A binder for this site on cytochrome c oxidase assembly factor 6, from Saccharomycetales, has to deal with grease and charge side by side. The target's helices mix aromatic rings and aliphatic side chains with lysine, arginine and glutamate, and its N-terminal loop runs from hydrophobic residues straight into charged ones. Here an antibody Fv was mutated against that surface. Every structure and every verdict on binding below came from computation, and none from experiment.

The target sequence: MGLFSKEKSPEAPNRSKREKCWESRDIYFKCLDRIDVVNPLDKNVQDKISKNCSKEDAQFQKDCVASWVKYFKEKRPFDIKKEKILREAAEQQANAKIEK

The starting Fv: VH: EVQLQESGPSLVKPSQTLSLTCSVTGDSVTRKIWSWIRKFPGNKLEYMGYIEPDGDTEYHPSLKSRISITRDTSKNQYYLQLNSVTTEDTATYYCASDDGVVWGAGTTVTVSS VL: DIVLTQSPATLSVTPGDSVSLSCRASQSVKYNLHWYQQKSHESPRLLIKYAVIKESGIPSRFSGSGSGTDFTLSINSVETEDFGMYFCQQSREDPTTFGGGTKLEIK

This is the structural model for those sequences.
Amino acid sequence: MGLFSKEKSPEAPNRSKREKCWESRDIYFKCLDRIDVVNPLDKNVQDKISKNCSKEDAQFQKDCVASWVKYFKEKRPFDIKKEKILREAAEQQANAKIEK
Amino acid sequence: EVQLQESGPSLVKPSQTLSLTCSVTGDSVTRKIWSWIRKFPGNKLEYMGYIEPDGDTEYHPSLKSRISITRDTSKNQYYLQLNSVTTEDTATYYCASDDGVVWGAGTTVTVSS
Amino acid sequence: DIVLTQSPATLSVTPGDSVSLSCRASQSVKYNLHWYQQKSHESPRLLIKYAVIKESGIPSRFSGSGSGTDFTLSINSVETEDFGMYFCQQSREDPTTFGGGTKLEIK
Repeated sequence: MGLFSKEKSPEAPNRSKREKCWESRDIYFKCLDRIDVVNPLDKNVQDKISKNCSKEDAQFQKDCVASWVKYFKEKRPFDIKKEKILREAAEQQANAKIEK
Repeated sequence: EVQLQESGPSLVKPSQTLSLTCSVTGDSVTRKIWSWIRKFPGNKLEYMGYIEPDGDTEYHPSLKSRISITRDTSKNQYYLQLNSVTTEDTATYYCASDDGVVWGAGTTVTVSS
Repeated sequence: DIVLTQSPATLSVTPGDSVSLSCRASQSVKYNLHWYQQKSHESPRLLIKYAVIKESGIPSRFSGSGSGTDFTLSINSVETEDFGMYFCQQSREDPTTFGGGTKLEIK
């Protein structure tokens, strides 16, 4: 996330609709992780999602307003790439410390 | 391509309300988290707050009592309102996408009697 | 609030020099540290996000390193267009805060 992201706190303490929305999002994204789908908006994966994660997608769309659903789906590829790069950076730093 | 442009008065009197508009082109105001940032004389940057895809907002604690960020989805704009301004609110004001990638050109607001 | 301390406040160099700019956080921000350039009369430009990830379109001479509390922006072979202000910004904890900046100026 860039400048002023919601990444700062793992939980916003203030809204039950947000809690429900983000919980359903996380369940859906865990399902996408299981089937190796990075970009849920890619036309080539729609059949795969429909067959394996349709229940989770439906609940996510029910629990979140459409603007949040679109936002999170568009952001997911970046978040996955970011997490990969940062994990590699941390591993390189740890290996440099251990290297004799 | 996403573009942002601030507009509003360049001079505001103390105790009045500062009102700024950010016009968004190339994307929907409901697709991102959009922010207001200001830069004081002396190159000090301050994050002010943001508006989320569902219209909810979060504000810097020091501004919470006098700031409001709103939007108009039909005009694809979002707004800054800062009440009870003083000369200490003199700054260049920026709108920006929350990922830090797109910034407006900035608008300088002077608070003076 | 997390305080970001940038040093030096001013760095005078000749084009072609390689430089390092420091940003230190008052408590750990992990990798949630971002670098911006701002030239006179321009808006900020994102250079490095999450301490180590170069933003698309940013020249290869820019790189970021560090994690936790100690961060460095490196510019290999400074070019004339690189002079200006450099800010760090943390996104680990509310309120989001910026460093005081480093001015990179021609010697």

Residues are numbered sequentially along each chain, without an antibody numbering scheme. In the starting model, the heavy chain covered target Ser67, Trp68 and Tyr71, the light chain followed the helical stretch from target Phe78 to Gln93, and both met the N-terminal loop. A script made each mutant from the working design, meaning the best one so far.

Heavy-chain Tyr50Val/Asp98Leu ranked far lower than the start. Asp98 had hydrogen-bonded to the backbone of target Phe4 and Ser5, while Tyr50 only grazed target Phe4 and Lys6. The mutant could not be placed reliably. A leucine side chain cannot form hydrogen bonds, which may explain the loss, but the two mutations were not separated.

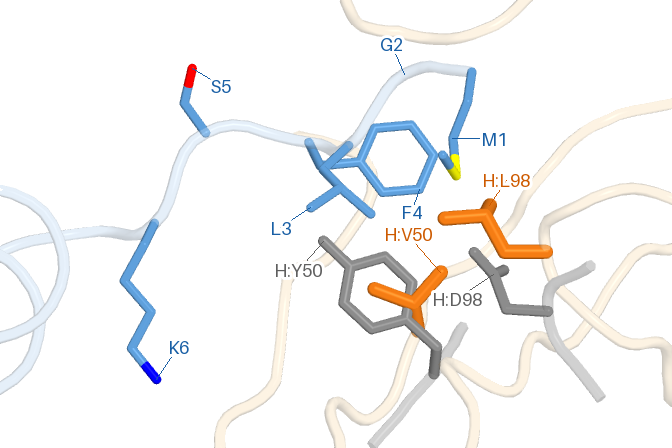
Heavy-chain Tyr50Val/Asp98Leu near target Phe4, Ser5 and Lys6, with old side chains in gray, new ones in orange and target residues in blue. Each close-up shows one of several predicted models, with close polar atoms joined by dashes; some don't hold up in repeat predictions, and the text doesn't count them.

Light-chain Tyr50His was expected to be a weaker binder. Tyrosine had hydrogen-bonded to target Glu7 and rested against Glu7, Phe78, Lys82 and Leu86. Histidine kept only Lys82 and Leu86, suggesting that its smaller ring could not span the patch.

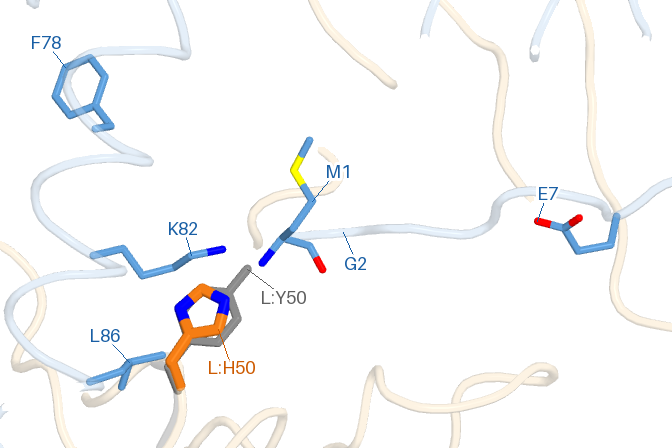
Light-chain Tyr50His with target Glu7, Phe78, Lys82 and Leu86.

Heavy-chain Pro53Trp was much less likely to bind, by the model. Proline had nestled against target Ser67, Trp68 and Tyr71, with a backbone hydrogen bond to Ser67. No dependable pose emerged with tryptophan, which may have been too bulky or left the loop without proline's shape.

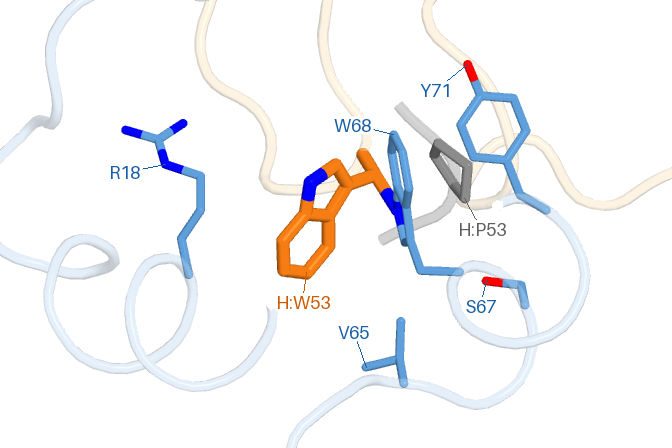
Heavy-chain Pro53Trp with target Ser67, Trp68 and Tyr71.

Heavy-chain Thr30Ser/Pro53Asn was expected to hurt badly, and its placement was uncertain. Thr30 had only brushed target Ser67, so the likelier cause was trading proline's rigid, nonpolar ring for a polar amide beside the target's aromatics.

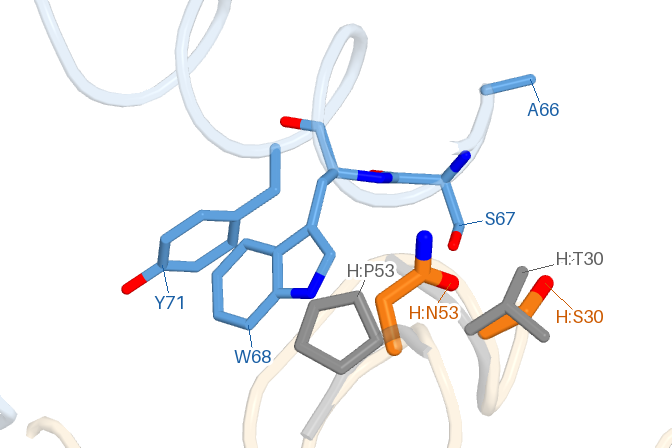
Heavy-chain Thr30Ser/Pro53Asn, overlaid on the earlier pose, with target Ser67, Trp68 and Tyr71.

Heavy-chain Asp99Phe ranked far lower and yielded no trustworthy complex. Asp99 had made no steady contact with the target, so the contacts do not explain this. An effect on the shape of its loop, CDR-H3, is one possibility.

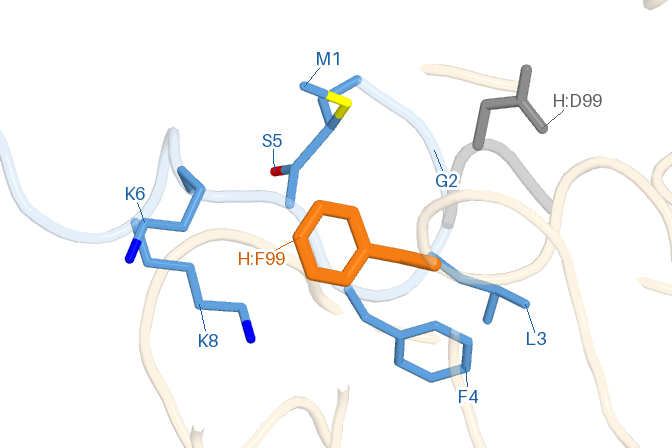
Heavy-chain Asp99Phe, overlaid on the earlier pose, near target Leu3, Phe4 and Ser5.

Heavy-chain Asp54Asn/Asp98Ser with light-chain Thr96Ile was expected to be a much weaker binder. Asp54 had leaned on target Trp68 and hydrogen-bonded to it, Asp98 had held the N-terminal backbone, and Thr96 had skimmed target Leu3 and Lys8. The new contacts were unresolved. Removing two acids near a basic surface may have been costly, though no single mutation can be blamed.

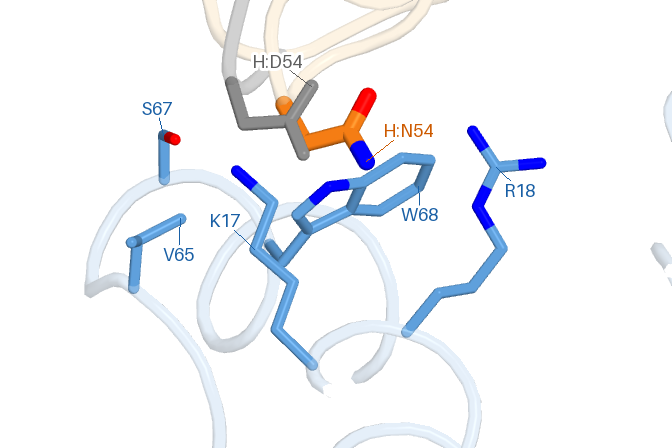
Heavy-chain Asp54Asn, overlaid on the earlier pose, with target Arg18 and Trp68.

Heavy-chain Pro53Gly with light-chain Thr96His ranked far lower, with no settled pose. Glycine offered no side chain to replace proline against target Trp68 and Tyr71, and histidine added bulk near target Leu3. Large, polar and tiny replacements for Pro53 had now all fared poorly, hinting that the ring itself mattered, although only tryptophan was tested alone.

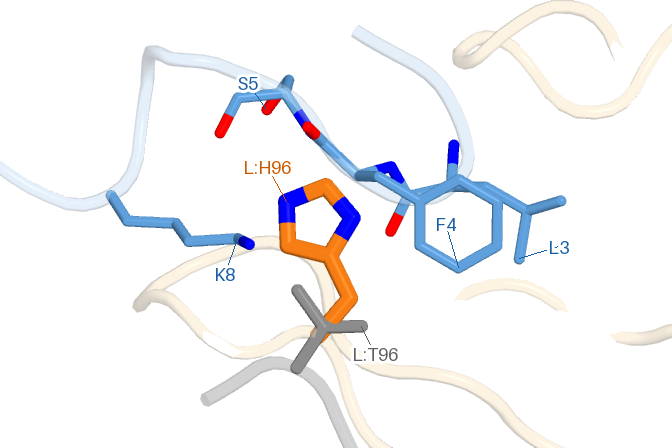
Light-chain Thr96His, overlaid on the earlier pose, with target Leu3, Phe4 and Lys8.

Light-chain Tyr31Arg made binding much less likely, by the model. Tyrosine had lain across target Leu86 and Ala89 while hydrogen-bonding to Gln93. The arginine mutant could not be positioned with confidence; a flexible cation is probably a poor substitute for a flat ring on that largely nonpolar helix face.

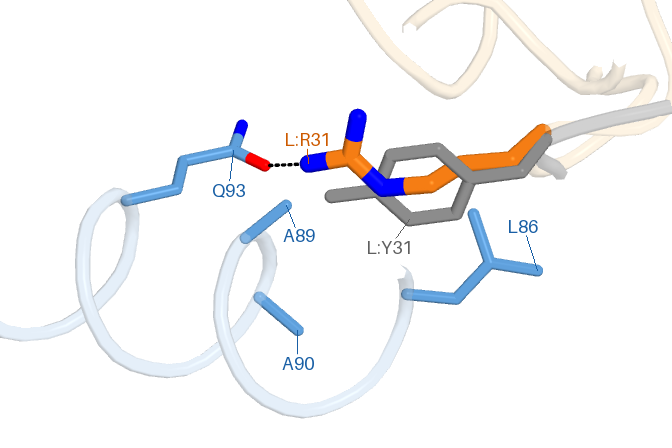
Light-chain Tyr31Arg with target Leu86, Ala89 and Gln93.

Light-chain Ile53Lys was expected to hurt severely. Isoleucine had sat against target Lys82 and Ile85, and no reliable arrangement was found without it. Lysine would put a positive charge beside Lys82, plausibly turning a hydrophobic contact into a repulsion.

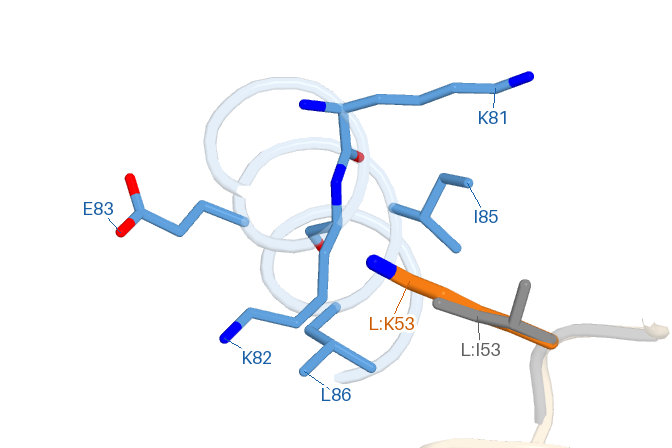
Light-chain Ile53Lys, overlaid on the earlier pose, with target Lys82 and Ile85.

Light-chain Arg92Ser ranked higher and became the working design. Arginine had just reached target Lys8, whereas serine made a backbone hydrogen bond to target Lys6. Elsewhere, heavy-chain Glu52 gained a salt bridge to Lys8, and heavy-chain Ile37 met target Leu3. Removing a positive charge may have let the lysine-rich loop settle closer.

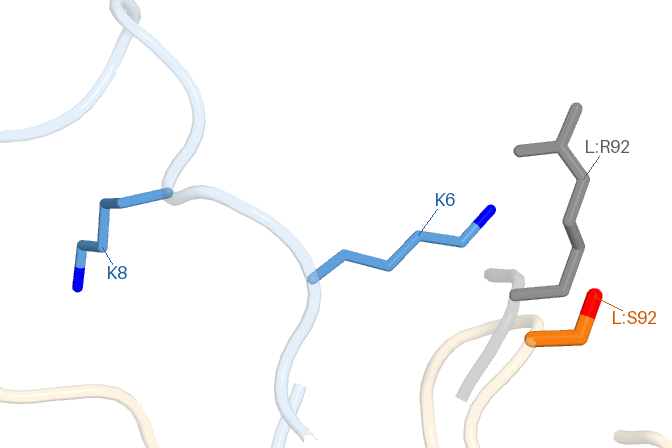
Light-chain Arg92Ser with target Lys6 and Lys8.

Heavy-chain Asp54Glu with light-chain Tyr31Trp/Val52Thr was expected to bind far more weakly. In the working design, Asp54 linked target Arg18 and Trp68, Tyr31 engaged target Leu86 and Gln93, and Val52 lightly touched the same helix. The mutant's pose was unreliable. Although these swaps look conservative, a longer acid or a larger ring lacking the hydroxyl could have upset the polar contacts.

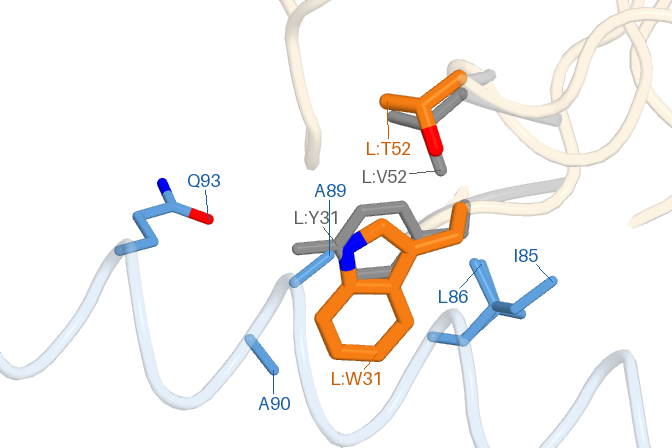
Light-chain Tyr31Trp/Val52Thr, overlaid on the earlier pose, with target Ile85, Leu86, Ala89 and Gln93.

Heavy-chain Tyr50Val/Asp99Leu ranked far lower and gave no credible complex. Tyr50 had by then been resting on target Met1 and Gly2, while Asp99 scarcely reached Phe4. Both Tyr50Val and a hydrophobic replacement for Asp99 had appeared in earlier setbacks, so either could have been responsible.

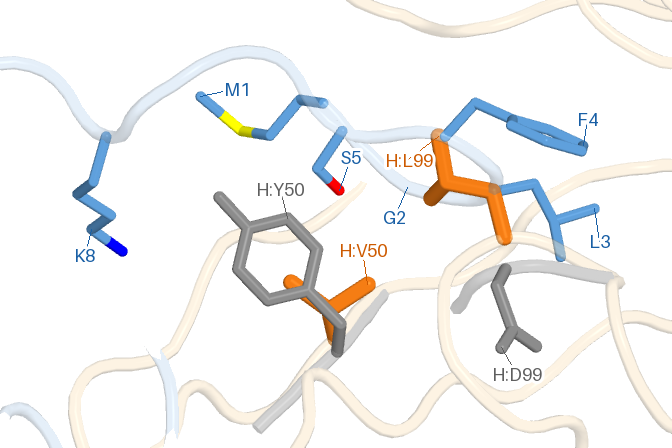
Heavy-chain Tyr50Val/Asp99Leu, overlaid on the earlier pose, with target Met1, Gly2 and Phe4.

Heavy-chain Glu52Leu with light-chain Ile53Met was expected to help, and both mutations were kept. Leucine gave up salt bridges to target Lys8 and Arg18 but stayed against Trp68. Methionine retained target Lys82 and Ile85 and also reached Phe78. Heavy-chain Tyr50 lost its contact with target Gly2, and heavy-chain Asp98 a hydrogen bond to the Leu3 backbone. Better nonpolar fit may have outweighed these losses, though neither mutation was tested alone.

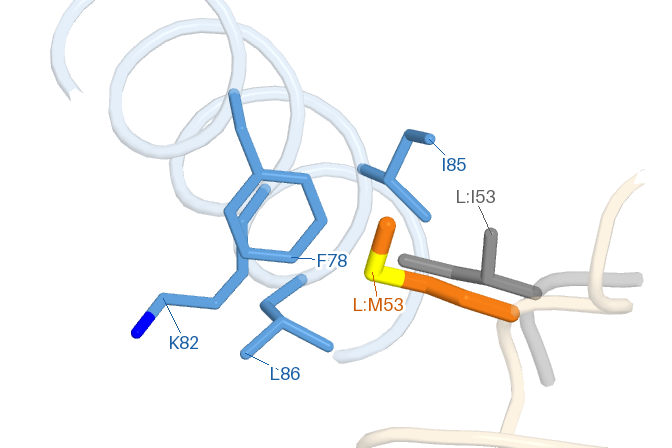
Light-chain Ile53Met with target Phe78, Lys82 and Ile85.

Light-chain Thr96Ser was more likely to bind, by the model, and was carried forward. Neither residue made a steady target contact. The pose shifted when the methyl group went, but no local contact accounts for the gain.

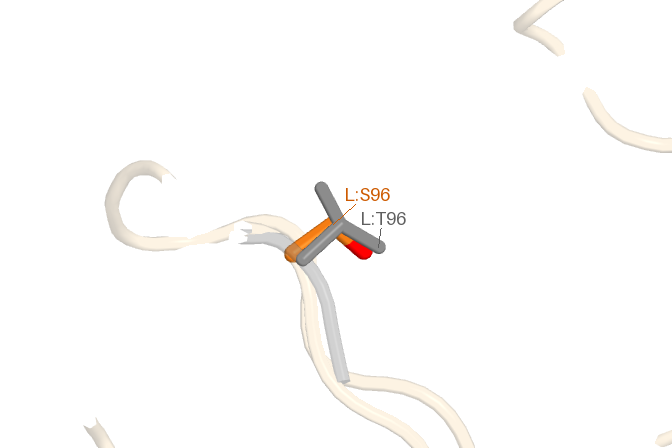
Light-chain Thr96Ser, with no target residue close enough to be drawn.

Heavy-chain Arg31Phe/Tyr50Leu with light-chain Lys49Asn ranked higher, giving a new working design. Arg31 had formed a salt bridge with target Glu74 but also sat close to the like charge of Lys70. Phenylalanine lay against Ser67 and Lys70, and in a shifted pose heavy-chain Lys32 took over the bridge to Glu74. Leu50 met target Phe4, where tyrosine no longer had a steady partner, and light-chain position 49 switched from target Phe78 to Met1. Relief of repulsion and new hydrophobic contact are both plausible reasons, and the credit belongs to the set.

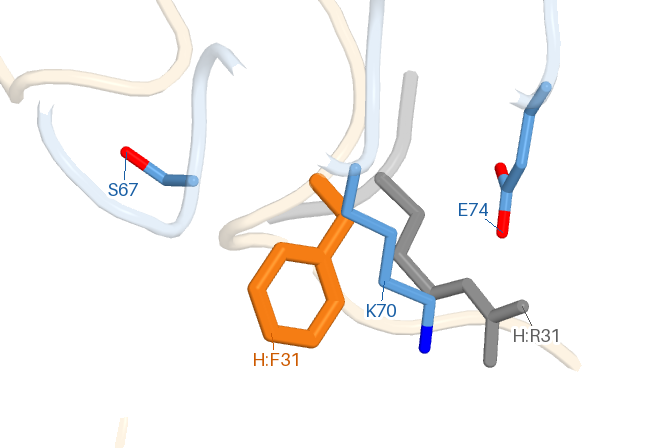
Heavy-chain Arg31Phe with target Ser67, Lys70 and Glu74.

Heavy-chain Phe31Arg with light-chain Tyr31Leu/Asn49Lys was expected to be a much weaker binder. The pose moved, arginine reclaimed target Glu74 as heavy-chain Lys32 lost it, and Lys49 returned from target Met1 to Phe78. Leucine kept target Leu86 but lost tyrosine's contact with Ala89 and its hydrogen bond to Gln93. That fits a need for light-chain Tyr31, although the two reversions may have contributed.

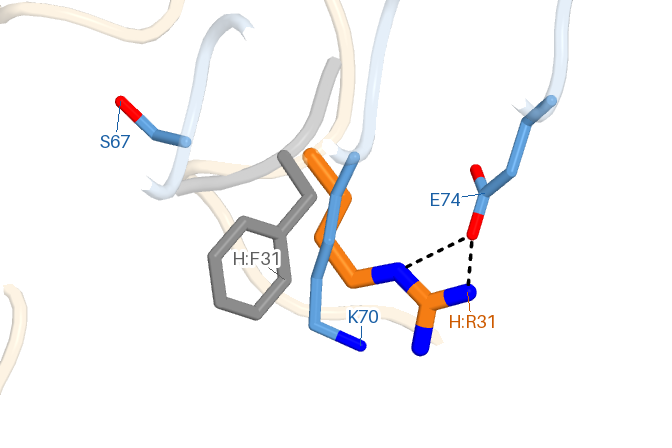
Heavy-chain Phe31Arg with target Ser67, Lys70 and Glu74.

With heavy-chain Asp56Arg, the design ranked far lower. Aspartate had formed a salt bridge with target Arg18, and the mutant found no convincing pose. Reversing the charge probably set one arginine against another.

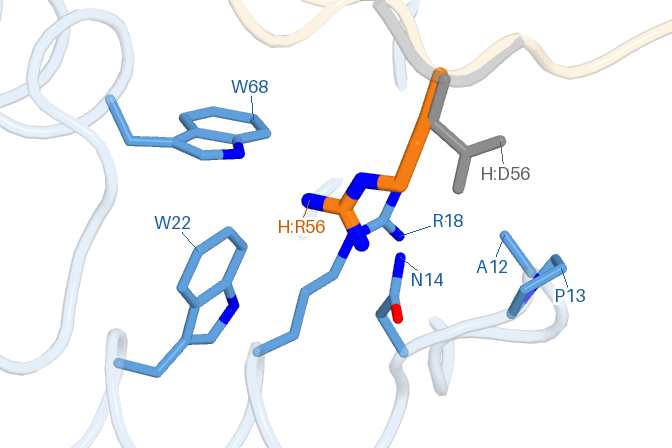
Heavy-chain Asp56Arg, overlaid on the earlier pose, with target Pro13, Arg18 and Trp68.

Light-chain Asp94Phe ranked about the same and was not adopted. Aspartate had begun with a salt bridge to target Lys8 but now only grazed it, and phenylalanine merely brushed target Leu3. The position seemed to contribute little in this pose.

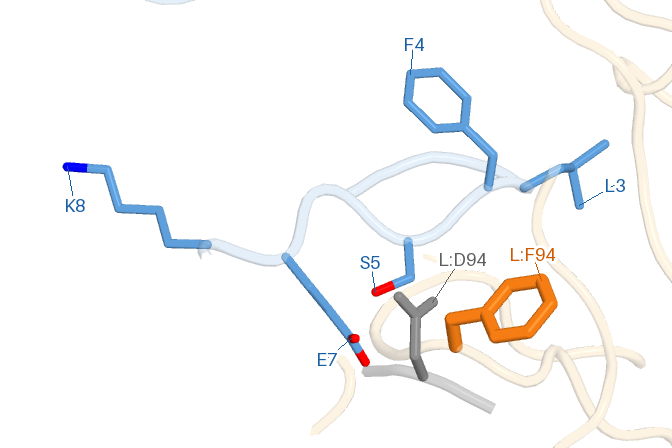
Light-chain Asp94Phe with target Leu3 and Lys8.

The best design overall carried heavy-chain Arg31Phe/Tyr50Leu/Glu52Leu and light-chain Lys49Asn/Ile53Met/Arg92Ser/Thr96Ser. It ranked far higher than the start, and its interface was predicted with confidence.

Its sequence: VH: EVQLQESGPSLVKPSQTLSLTCSVTGDSVTFKIWSWIRKFPGNKLEYMGLILPDGDTEYHPSLKSRISITRDTSKNQYYLQLNSVTTEDTATYYCASDDGVVWGAGTTVTVSS VL: DIVLTQSPATLSVTPGDSVSLSCRASQSVKYNLHWYQQKSHESPRLLINYAVMKESGIPSRFSGSGSGTDFTLSINSVETEDFGMYFCQQSSEDPSTFGGGTKLEIK

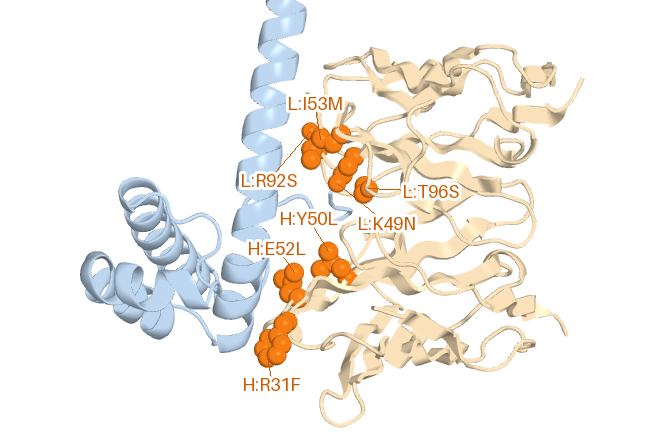
The whole final complex, with the target in pale blue, the binder in pale orange and side chains that differ from the start as orange spheres.

Around target Trp68 and Tyr71, the predictions favored compact nonpolar residues with well-placed charges beside them. Heavy-chain Pro53 sat at the center, joined by Ile33 and Leu52, while Asp54 hydrogen-bonded to Trp68 and Asp56 paired with target Arg18. Nearby, the best design put uncharged heavy-chain Phe31 against target Lys70 and offered Lys32 to target Glu74.

Along the stretch from target Phe78 to Gln93, the predictions favored tyrosines at light-chain positions 31 and 50, with an uncharged, hydrophobic side chain such as methionine at 53. The target's greasy N-terminus ended up sheltered by both chains: Met1 by light-chain His34, Tyr36, Leu46 and Asn49, Leu3 by heavy-chain Tyr47, and Phe4 by heavy-chain Ile33, Leu50 and Leu52. Small serines were preferred at light-chain 92 and 96.

The predictions argued against adding positive charge beside target Arg18 or Lys82, and against replacing heavy-chain Pro53 or light-chain Tyr31 and Tyr50. They also favored leaving heavy-chain Asp98 and Asp99 alone, although Asp98 was only changed alongside other residues and the role of Asp99 remained unexplained.